The target is a GNAT family N-acetyltransferase from Bacillales, and the sequence shown may be only one domain of it. Enzymes of this family typically move an acetyl group from acetyl-CoA onto an amine.

Target sequence: MKNDETYILAIFDKNNQHIGMIDLVTIRRGIFQWGECGYFIHNQFWRNGYAYEALRKTLYIADKELEFHRLESHVNLDNDPSIKLLQKSGFEYECTRKNFIYEFEQWTDNHIYYINFDDNNNQQN

The binder is a nanobody, a single antibody domain that reaches its target mainly through three loops, CDR1, CDR2 and CDR3. Residues are numbered sequentially along each chain shown, not by an antibody scheme.

Starting nanobody: QVQLVESGGGLVQAGGSLRLSCAASGSIGSINFMGWYRQAPGKERELVAAISSRGRTDYADSVKGRFTISRDNAKNTVYLQMNSLKPEDTAVYYCNFWRLSPEGQIYLGQDYWGKGTPVTVSS

Predicted complex (target, then binder):
Amino acid sequence: MKNDETYILAIFDKNNQHIGMIDLVTIRRGIFQWGECGYFIHNQFWRNGYAYEALRKTLYIADKELEFHRLESHVNLDNDPSIKLLQKSGFEYECTRKNFIYEFEQWTDNHIYYINFDDNNNQQN
Amino acid sequence: QVQLVESGGGLVQAGGSLRLSCAASGSIGSINFMGWYRQAPGKERELVAAISSRGRTDYADSVKGRFTISRDNAKNTVYLQMNSLKPEDTAVYYCNFWRLSPEGQIYLGQDYWGKGTPVTVSS
């Protein structure tokens, strides 16, 4: 984590298998203190709680070390695994943006999920 | 290869105070998190307080205003000052440590835990 433009966190299990990665991008400092959280978890690891533990630790780093106020995650409307992960991790749905991101050879709609860090956000859950 | 040494538990009357300490040694790393969890008999282990290497804190709602976590980075030691203790604070208190590697890697399932220090608050 070198220059506050992008943070890429590689995720490994206790046997040093590469589980996936989580990134913090689209960083805006100053009066905003915002970032965007994205992730890729290899399919075989989704059911083992690895994504949840990794995202929760990434949120602690973002809040307590990097001092973000807000993170967003942008997910396709049919990405139920990611939606469930974000909700379990404390993200809240905010809105749906139309034709927001180019992927799958077209402009796609995306749900915007967010988390704002404050003194009431205890990460016990 | 991190070792945690806890101290400071014991028996205290309600309204009293205790101070827990946890010293970490070994491969500490520059970005790390230390804290305290507790477990009462028949209950799940729960977060009490945590503090980052930069000194940012997090508290369970049940202890806000009564407990204060702090750390001494020169000694790699975290302290939990527990004031206005209540019988429901009775539990075994466990020190917790985890870190981000210098390469920006998170290793799941590799938190370090102390042996636990009992705290009993009598009414």

The site on the target combines three kinds of surface. One is a strand edge, Ile8 to Phe12, whose backbone is open to pairing. Beside it lie helical residues, including Tyr50, Glu53, Ala54, Lys57, Tyr60 and Ile61, which offer a mostly greasy and aromatic face with some charge. The third is a charged patch at Asp63, Lys64, Glu65 and Glu67.

In the starting complex, CDR3 of the binder lies along the strand and reaches the helical face, while CDR2 covers the charged patch. Phe33 and Ile31 of CDR1 sit between them, on Tyr60, Ile61 and Glu65 of the target.

Nothing here has been tested at the bench: the structures, and every effect on binding, are a model's predictions. Each mutant is compared with the baseline, the best design up to that point.

## Gly104 to Ile

The Gly104 to Ile mutant is predicted to destabilize the complex strongly, and the baseline stays as it is. Gly104 sits in CDR3 of the binder, where its backbone pairs with the backbone of the target's Ala10. With Ile there, the model gives no placement of the residue that can be trusted, so its new contacts cannot be read. A likely reason is size: glycine has no side chain, and Ile brings a bulky one to a spot that lies close against the strand.

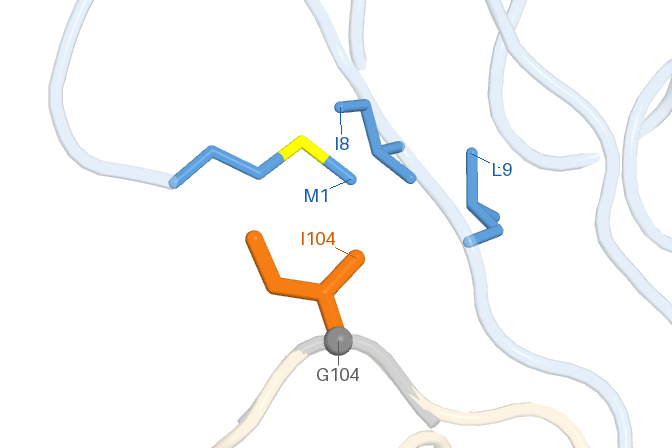
Gly104 to Ile, with the old side chain in gray, the new one in orange and the target's Met1, Ile8 and Leu9 in blue. Throughout, dashed lines are the polar contacts of just the one model drawn; the text counts only contacts that most of the models share.

## Asp58 to Arg

Predicted affinity is lower for the Asp58 to Arg mutant, so the substitution is not kept. In the baseline, Asp58 of CDR2 rests against Lys64 of the target, an acidic side chain beside a basic one. The position of Arg58 is too uncertain in the model for its contacts to be described. Arg does put a positive charge in the neighborhood of Lys64, and repulsion between the two may be part of the cost.

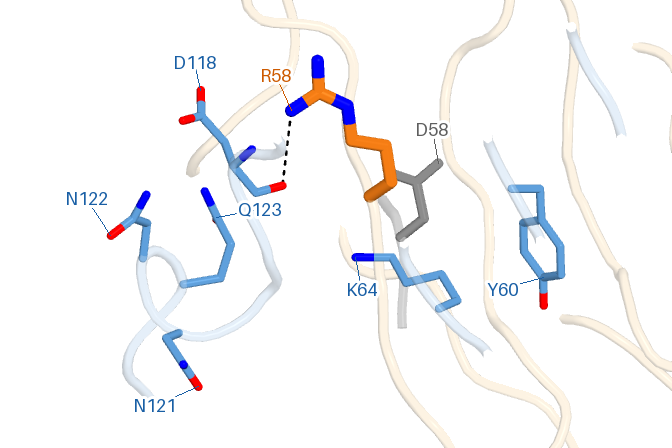
Asp58 to Arg, shown with the target's Tyr60, Lys64, Asp118, Asn121, Asn122 and Gln123.

## Tyr107 to Phe with Leu108 to Tyr

This double mutant, Tyr107 to Phe and Leu108 to Tyr, is inferior by the score, and the baseline is unchanged. Both residues belong to CDR3. In the baseline, Tyr107 lies on the target's Phe12, while Leu108 fits among Ile11, Tyr50, Glu53 and Ala54 and pairs through its backbone with Phe12.

The mutant is modelled in a different pose. Phe107 now pairs through its backbone with Thr6 and Ile8 and touches Tyr7, and Tyr108 rests on Ile8. Leu108's greasy contacts are gone, which may explain the loss, but this pair alone cannot show which substitution is responsible.

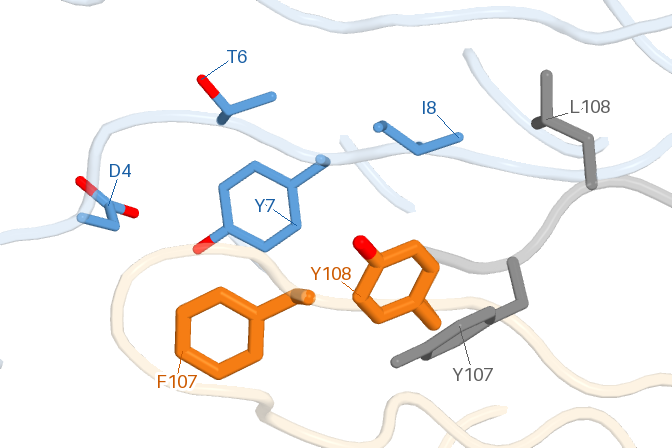
Tyr107 to Phe and Leu108 to Tyr, with the old binder laid onto the new pose, near the target's Asp4, Thr6, Tyr7 and Ile8.

## Asp58 to Ser

By the score, the Asp58 to Ser mutant is on a par with the baseline, which is therefore retained. Ser58 is smaller and uncharged, and keeps only a marginal contact with the target's Lys64. Elsewhere, the side chain of Gln110 in CDR3 gains a hydrogen bond to the backbone of Asp13 and a contact with Lys14. Either Asp58's contact with Lys64 is worth little, or these gains make up for it; the contacts do not say which.

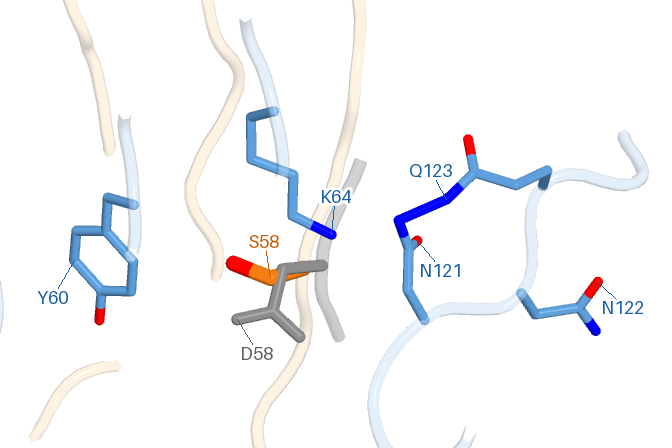
Asp58 to Ser, shown with the target's Tyr60, Lys64, Asn121, Asn122 and Gln123.

## Asp58 to Tyr with Tyr107 to Pro

Combining Asp58 to Tyr in CDR2 with Tyr107 to Pro in CDR3 is predicted to destabilize the complex strongly, and neither substitution is carried forward. The baseline has Asp58 against Lys64 of the target and Tyr107 against Phe12. In the mutant, neither new residue is placed reliably, so there are no new contacts to compare. Proline is rigid and may disturb a loop that pairs with the target's strand, but the large Tyr at 58 could also be at fault. The two effects are not separated.

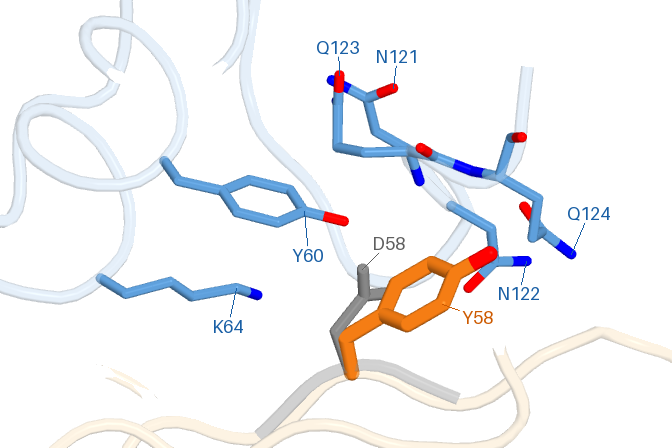
Asp58 to Tyr, laid onto the earlier design's pose, with the target's Tyr60, Lys64, Asn121, Asn122, Gln123 and Gln124.

## Arg54 to Leu with Trp98 to Phe

The mutant carrying Arg54 to Leu and Trp98 to Phe has lower predicted affinity, and the baseline stands. Arg54, in CDR2, forms a salt bridge with the target's Glu67, and its side chain also hydrogen-bonds to the backbone of Glu65. Leu54 still lies on Glu65 and hydrogen-bonds to it through its own backbone, but it cannot form the salt bridge.

In CDR3, Trp98 covers Lys57, Tyr60 and Ile61, whereas Phe98 holds no lasting contact with the target. Ile106 also loses Lys57. New contacts from Phe33 to Lys64 and from Gln110 to Lys14 do not make up the difference. Lost charge pairing and lost aromatic surface are both plausible causes, and the pair does not reveal how much each contributes.

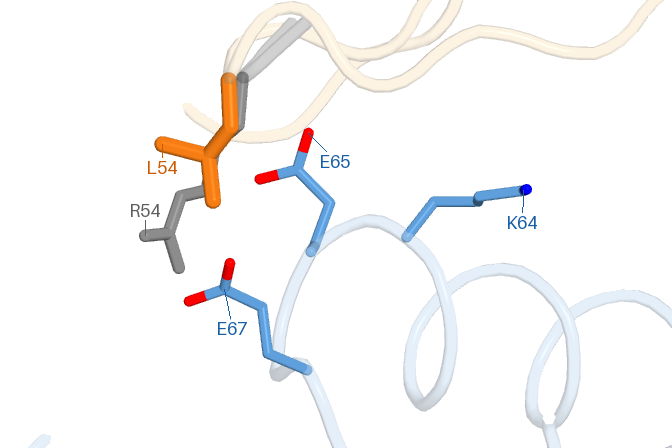
Arg54 to Leu, shown with the target's Lys64, Glu65 and Glu67.

## Leu108 to Tyr

On its own, Leu108 to Tyr is predicted to destabilize the complex, and the baseline keeps its Leu. This mutant isolates one half of the earlier double mutant and shows that Tyr108 is unfavorable by itself.

Leu108 of the binder sits against Ile11, Tyr50, Glu53 and Ala54 of the target and pairs with Phe12 through its backbone. When Tyr replaces it, the pose shifts, residue 108 touches Ile8 instead, and Ile106 loses its contact with Ile11. The larger, more polar Tyr probably does not fit the place that Leu fills.

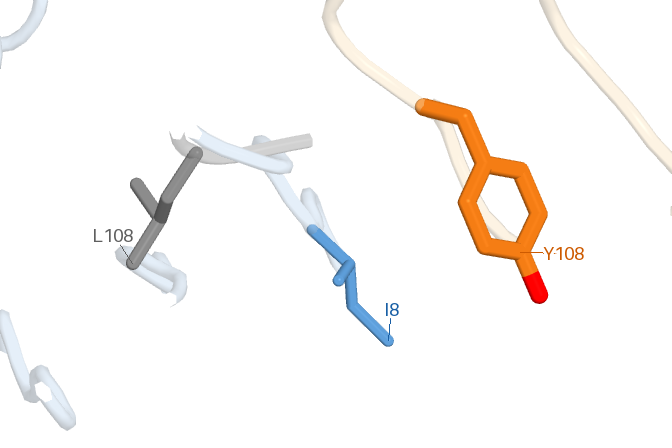
Leu108 to Tyr, with the old binder laid onto the new pose, near the target's Ile8.

## Gln105 to Glu

The Gln105 to Glu mutant is superior by the score and becomes the new baseline. Residue 105, in CDR3, lies on the target's Phe12 both before and after the substitution, so its own contacts do not explain the gain.

The recorded changes are elsewhere. Asp58 now hydrogen-bonds to Tyr60 and lies against it, and Tyr107 adds a contact with Asn16. These may contribute, though why a negative charge at 105 should bring them about is not clear from the model.

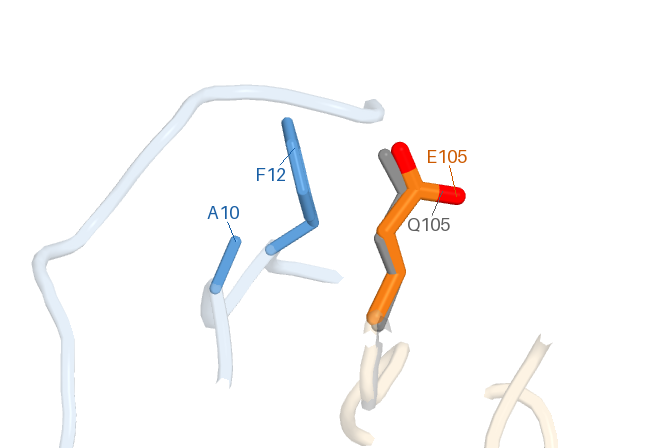
Gln105 to Glu, shown with the target's Ala10 and Phe12.

## Ala50 to Leu

Ala50 to Leu is predicted to stabilize the complex further, and it joins Glu105 in the baseline. Ala50 is a CDR2 residue that touches the target's Tyr60, and Leu50 touches the same residue. No other contact is recorded as changing. The simplest inference is one of size: Leu is larger and just as greasy, so it can cover more of the Tyr60 ring.

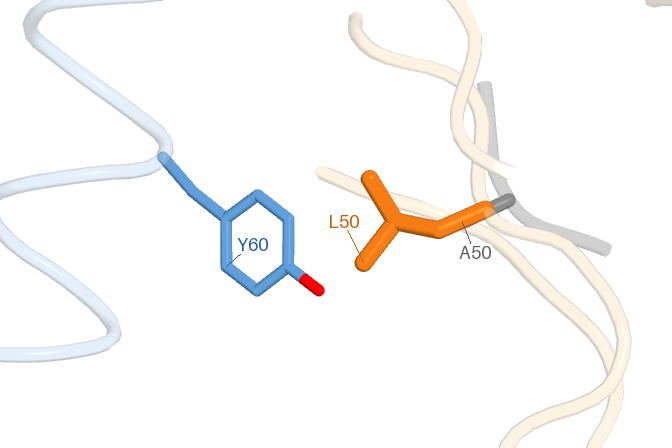
Ala50 to Leu, shown with the target's Tyr60.

## Phe33 to Leu

For the Phe33 to Leu mutant, predicted affinity is much lower, and Phe33 remains in the baseline. This CDR1 residue reaches Tyr60, Ile61, Lys64 and Glu65 of the target, joining the greasy face to the charged patch. Leu33 keeps only Tyr60.

CDR2 suffers as well: Ser52 no longer touches Glu65, the backbone of Arg54 loses its hydrogen bond to Glu65, and Asp58 loses its hydrogen bond to Tyr60. Leu is smaller and lacks an aromatic ring, which probably leaves the junction poorly filled.

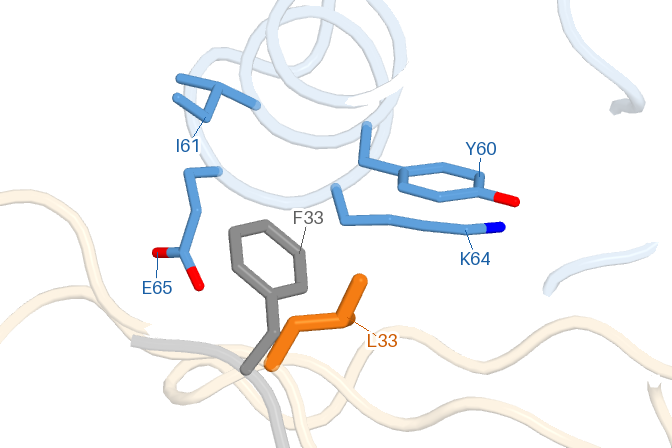
Phe33 to Leu, shown with the target's Tyr60, Ile61, Lys64 and Glu65.

## Gly55 to Asp

Gly55 to Asp leaves predicted affinity essentially unchanged, so the baseline is kept. Gly55 is at the edge of the CDR2 contact area and makes only a glancing contact with the target's Gln124. Asp55 has no lasting contact at all. With so little at stake on either side of the substitution, a neutral result is unsurprising.

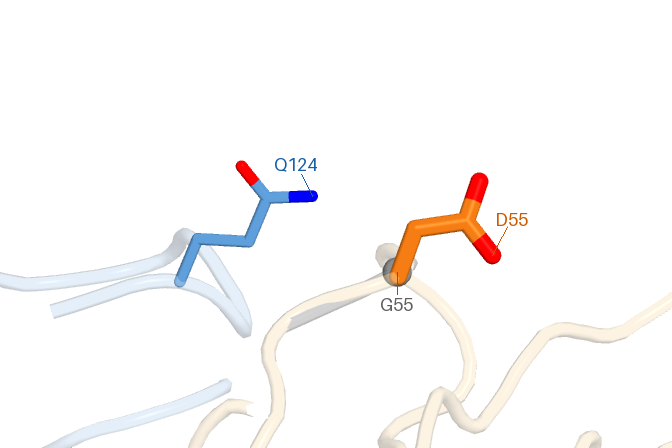
Gly55 to Asp, shown with the target's Gln124.

## Tyr59 to Lys

The Tyr59 to Lys mutant scores level with the baseline, which does not change. Tyr59, near the end of CDR2, has no steady contact with the target, and neither does Lys59. Swapping an aromatic residue for a charged one therefore seems to matter little here, probably because the side chain takes no real part in the interface.

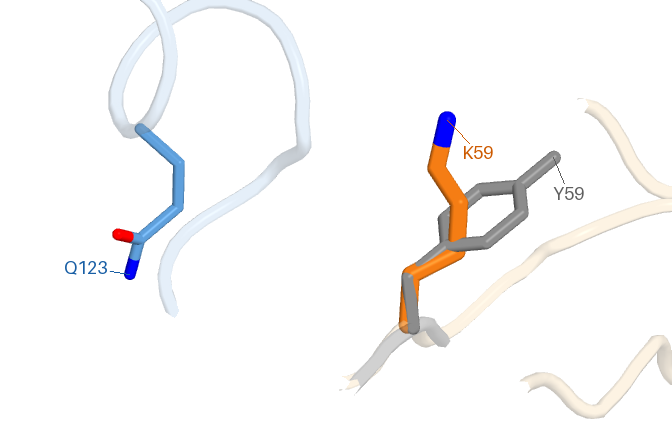
Tyr59 to Lys, shown with the target's Gln123.

## Ser30 to Gly with Ile106 to Leu

Together, Ser30 to Gly in CDR1 and Ile106 to Leu in CDR3 give a mutant that is superior by the score, and both substitutions enter the baseline. Residue 30 has no steady contact with the target in either form. Leu106 keeps the backbone pairing with Ala10 and Phe12 and the contacts with Ile11 and Lys57, but gives up Leu9.

Nearby, Ile31 gains a contact with Ile61, while the side chain of Ser52 loses its hydrogen bond to the backbone of Lys64. This mix of gains and losses does not account for the improvement, and the credit cannot be divided between the two substitutions.

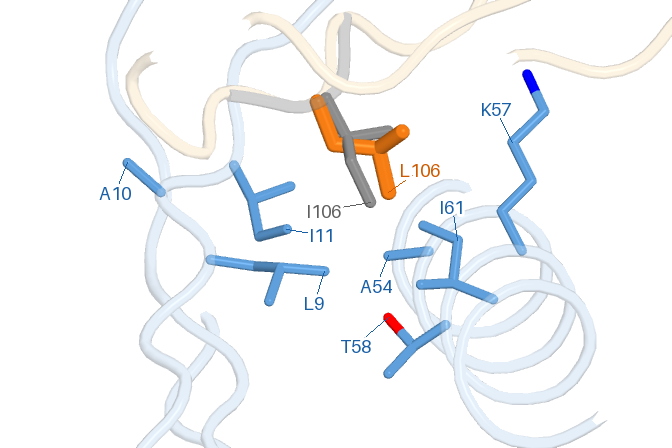
Ile106 to Leu, shown with the target's Leu9, Ala10, Ile11, Ala54, Lys57, Thr58 and Ile61.

## Phe33 to Leu, on the newer baseline

Made again, now alongside Gly30 and Leu106, Phe33 to Leu is once more predicted to destabilize the complex strongly, and the baseline keeps Phe33. As before, Leu33 holds Tyr60 of the target but loses Ile61, Lys64 and Glu65.

Asp58 moves its contact from Tyr60 to Lys64, giving up its hydrogen bond to Tyr60, and Leu100 in CDR3 loses Met1. The repeat suggests that the need for more than Leu offers at position 33 does not depend on the recent changes around it.

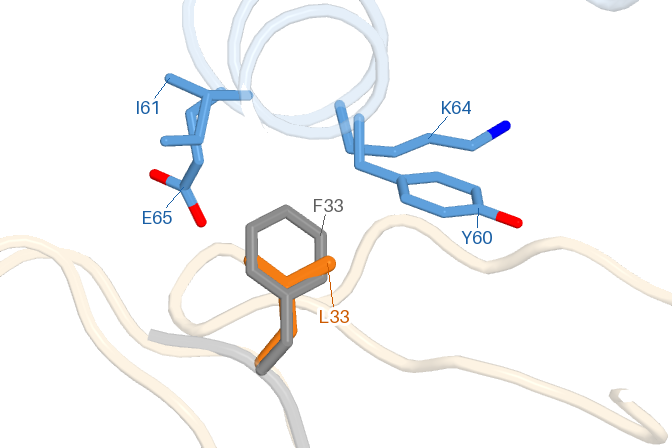
Phe33 to Leu in the newer baseline, shown with the target's Tyr60, Ile61, Lys64 and Glu65.

## Gln110 to Ala

Predicted affinity barely moves in the Gln110 to Ala mutant, and the baseline is retained. The side chain of Gln110, in CDR3, hydrogen-bonds to the backbone of the target's Asp13 and to Asn16, and also touches Lys14. Ala110 can keep only the contact with Lys14, while Leu108 gains one with Ile19. The lost polar contacts are apparently worth little overall, perhaps because forming them also means giving up bonds to water.

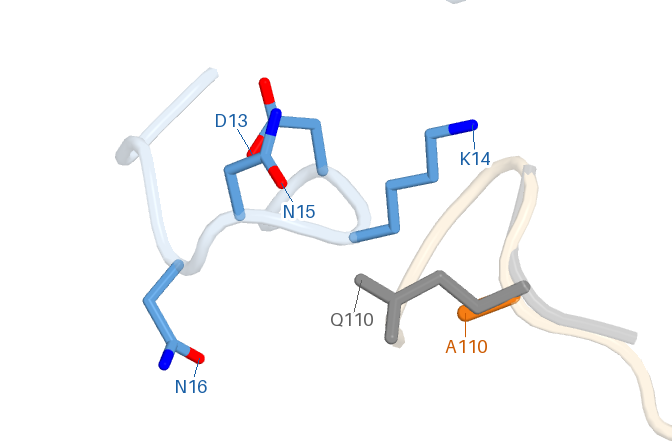
Gln110 to Ala, shown with the target's Asp13, Lys14, Asn15 and Asn16.

## Phe33 to Trp

Phe33 to Trp is far inferior by the score, and the baseline is unchanged. Trp33 still touches Ile61 and Glu65 of the target but loses Tyr60 and Lys64. Around it, Ile31 loses Ile61, Ser52 loses its contact with Glu65, and the backbone of Ser53 loses its hydrogen bond to Glu65. A new salt bridge between Arg54 and Glu65 does not compensate. Trp is aromatic like Phe but larger, so it probably crowds its neighbors.

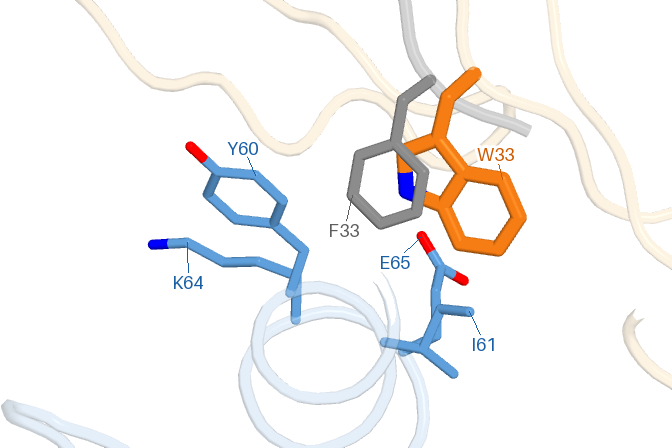
Phe33 to Trp, shown with the target's Tyr60, Ile61, Lys64 and Glu65.

## The best design

The best design is the last baseline. It differs from the starting nanobody by Ser30 to Gly, Ala50 to Leu, Gln105 to Glu and Ile106 to Leu, and its predicted affinity is far higher. The model is confident of its interface.

Best nanobody: QVQLVESGGGLVQAGGSLRLSCAASGSIGGINFMGWYRQAPGKERELVALISSRGRTDYADSVKGRFTISRDNAKNTVYLQMNSLKPEDTAVYYCNFWRLSPEGELYLGQDYWGKGTPVTVSS

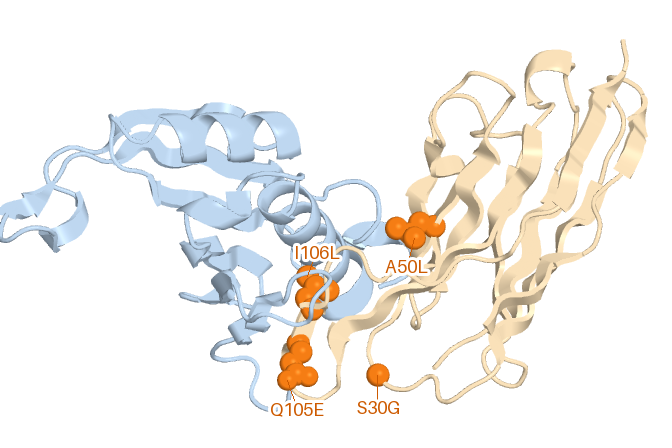
The whole complex of the best design, with the target in pale blue, the binder in pale orange and the side chains that differ from the start as orange spheres.

## What this target wants from a binder

The predictions favor a binder that fills the greasy face around Tyr60 and Ile61 closely. Position 33 is the most clearly defined: Phe is preferred, while the smaller Leu and the larger Trp both cost a great deal. At position 50, Leu is favored over Ala against Tyr60.

Along the target's strand, CDR3 needs residues that let its backbone pair with Ala10 and Phe12. Gly is favored at 104, where Ile does badly. Leu is favored at 108, where Tyr fails both alone and in company. Glu is preferred to Gln at 105, for reasons the contacts leave open. Leu at 106 is promising, but was tried only together with Gly30.

Over the charged patch, Arg54 pairs with Glu67, and Trp98 covers Lys57, Tyr60 and Ile61. Keeping both is prudent, though they were changed only together. Position 58, near Lys64, accepts Asp or Ser but not Arg; Tyr there was tried only beside Pro107, so its own effect is unknown.

Positions 55, 59 and 110 tolerate the changes tried, which leaves them open for adjusting other properties. What the predictions advise against is added bulk where CDR3 lies against the strand, extra positive charge beside Lys64, and any replacement of Phe33 that gives up its contacts with both Tyr60 and the charged patch, or even part of them.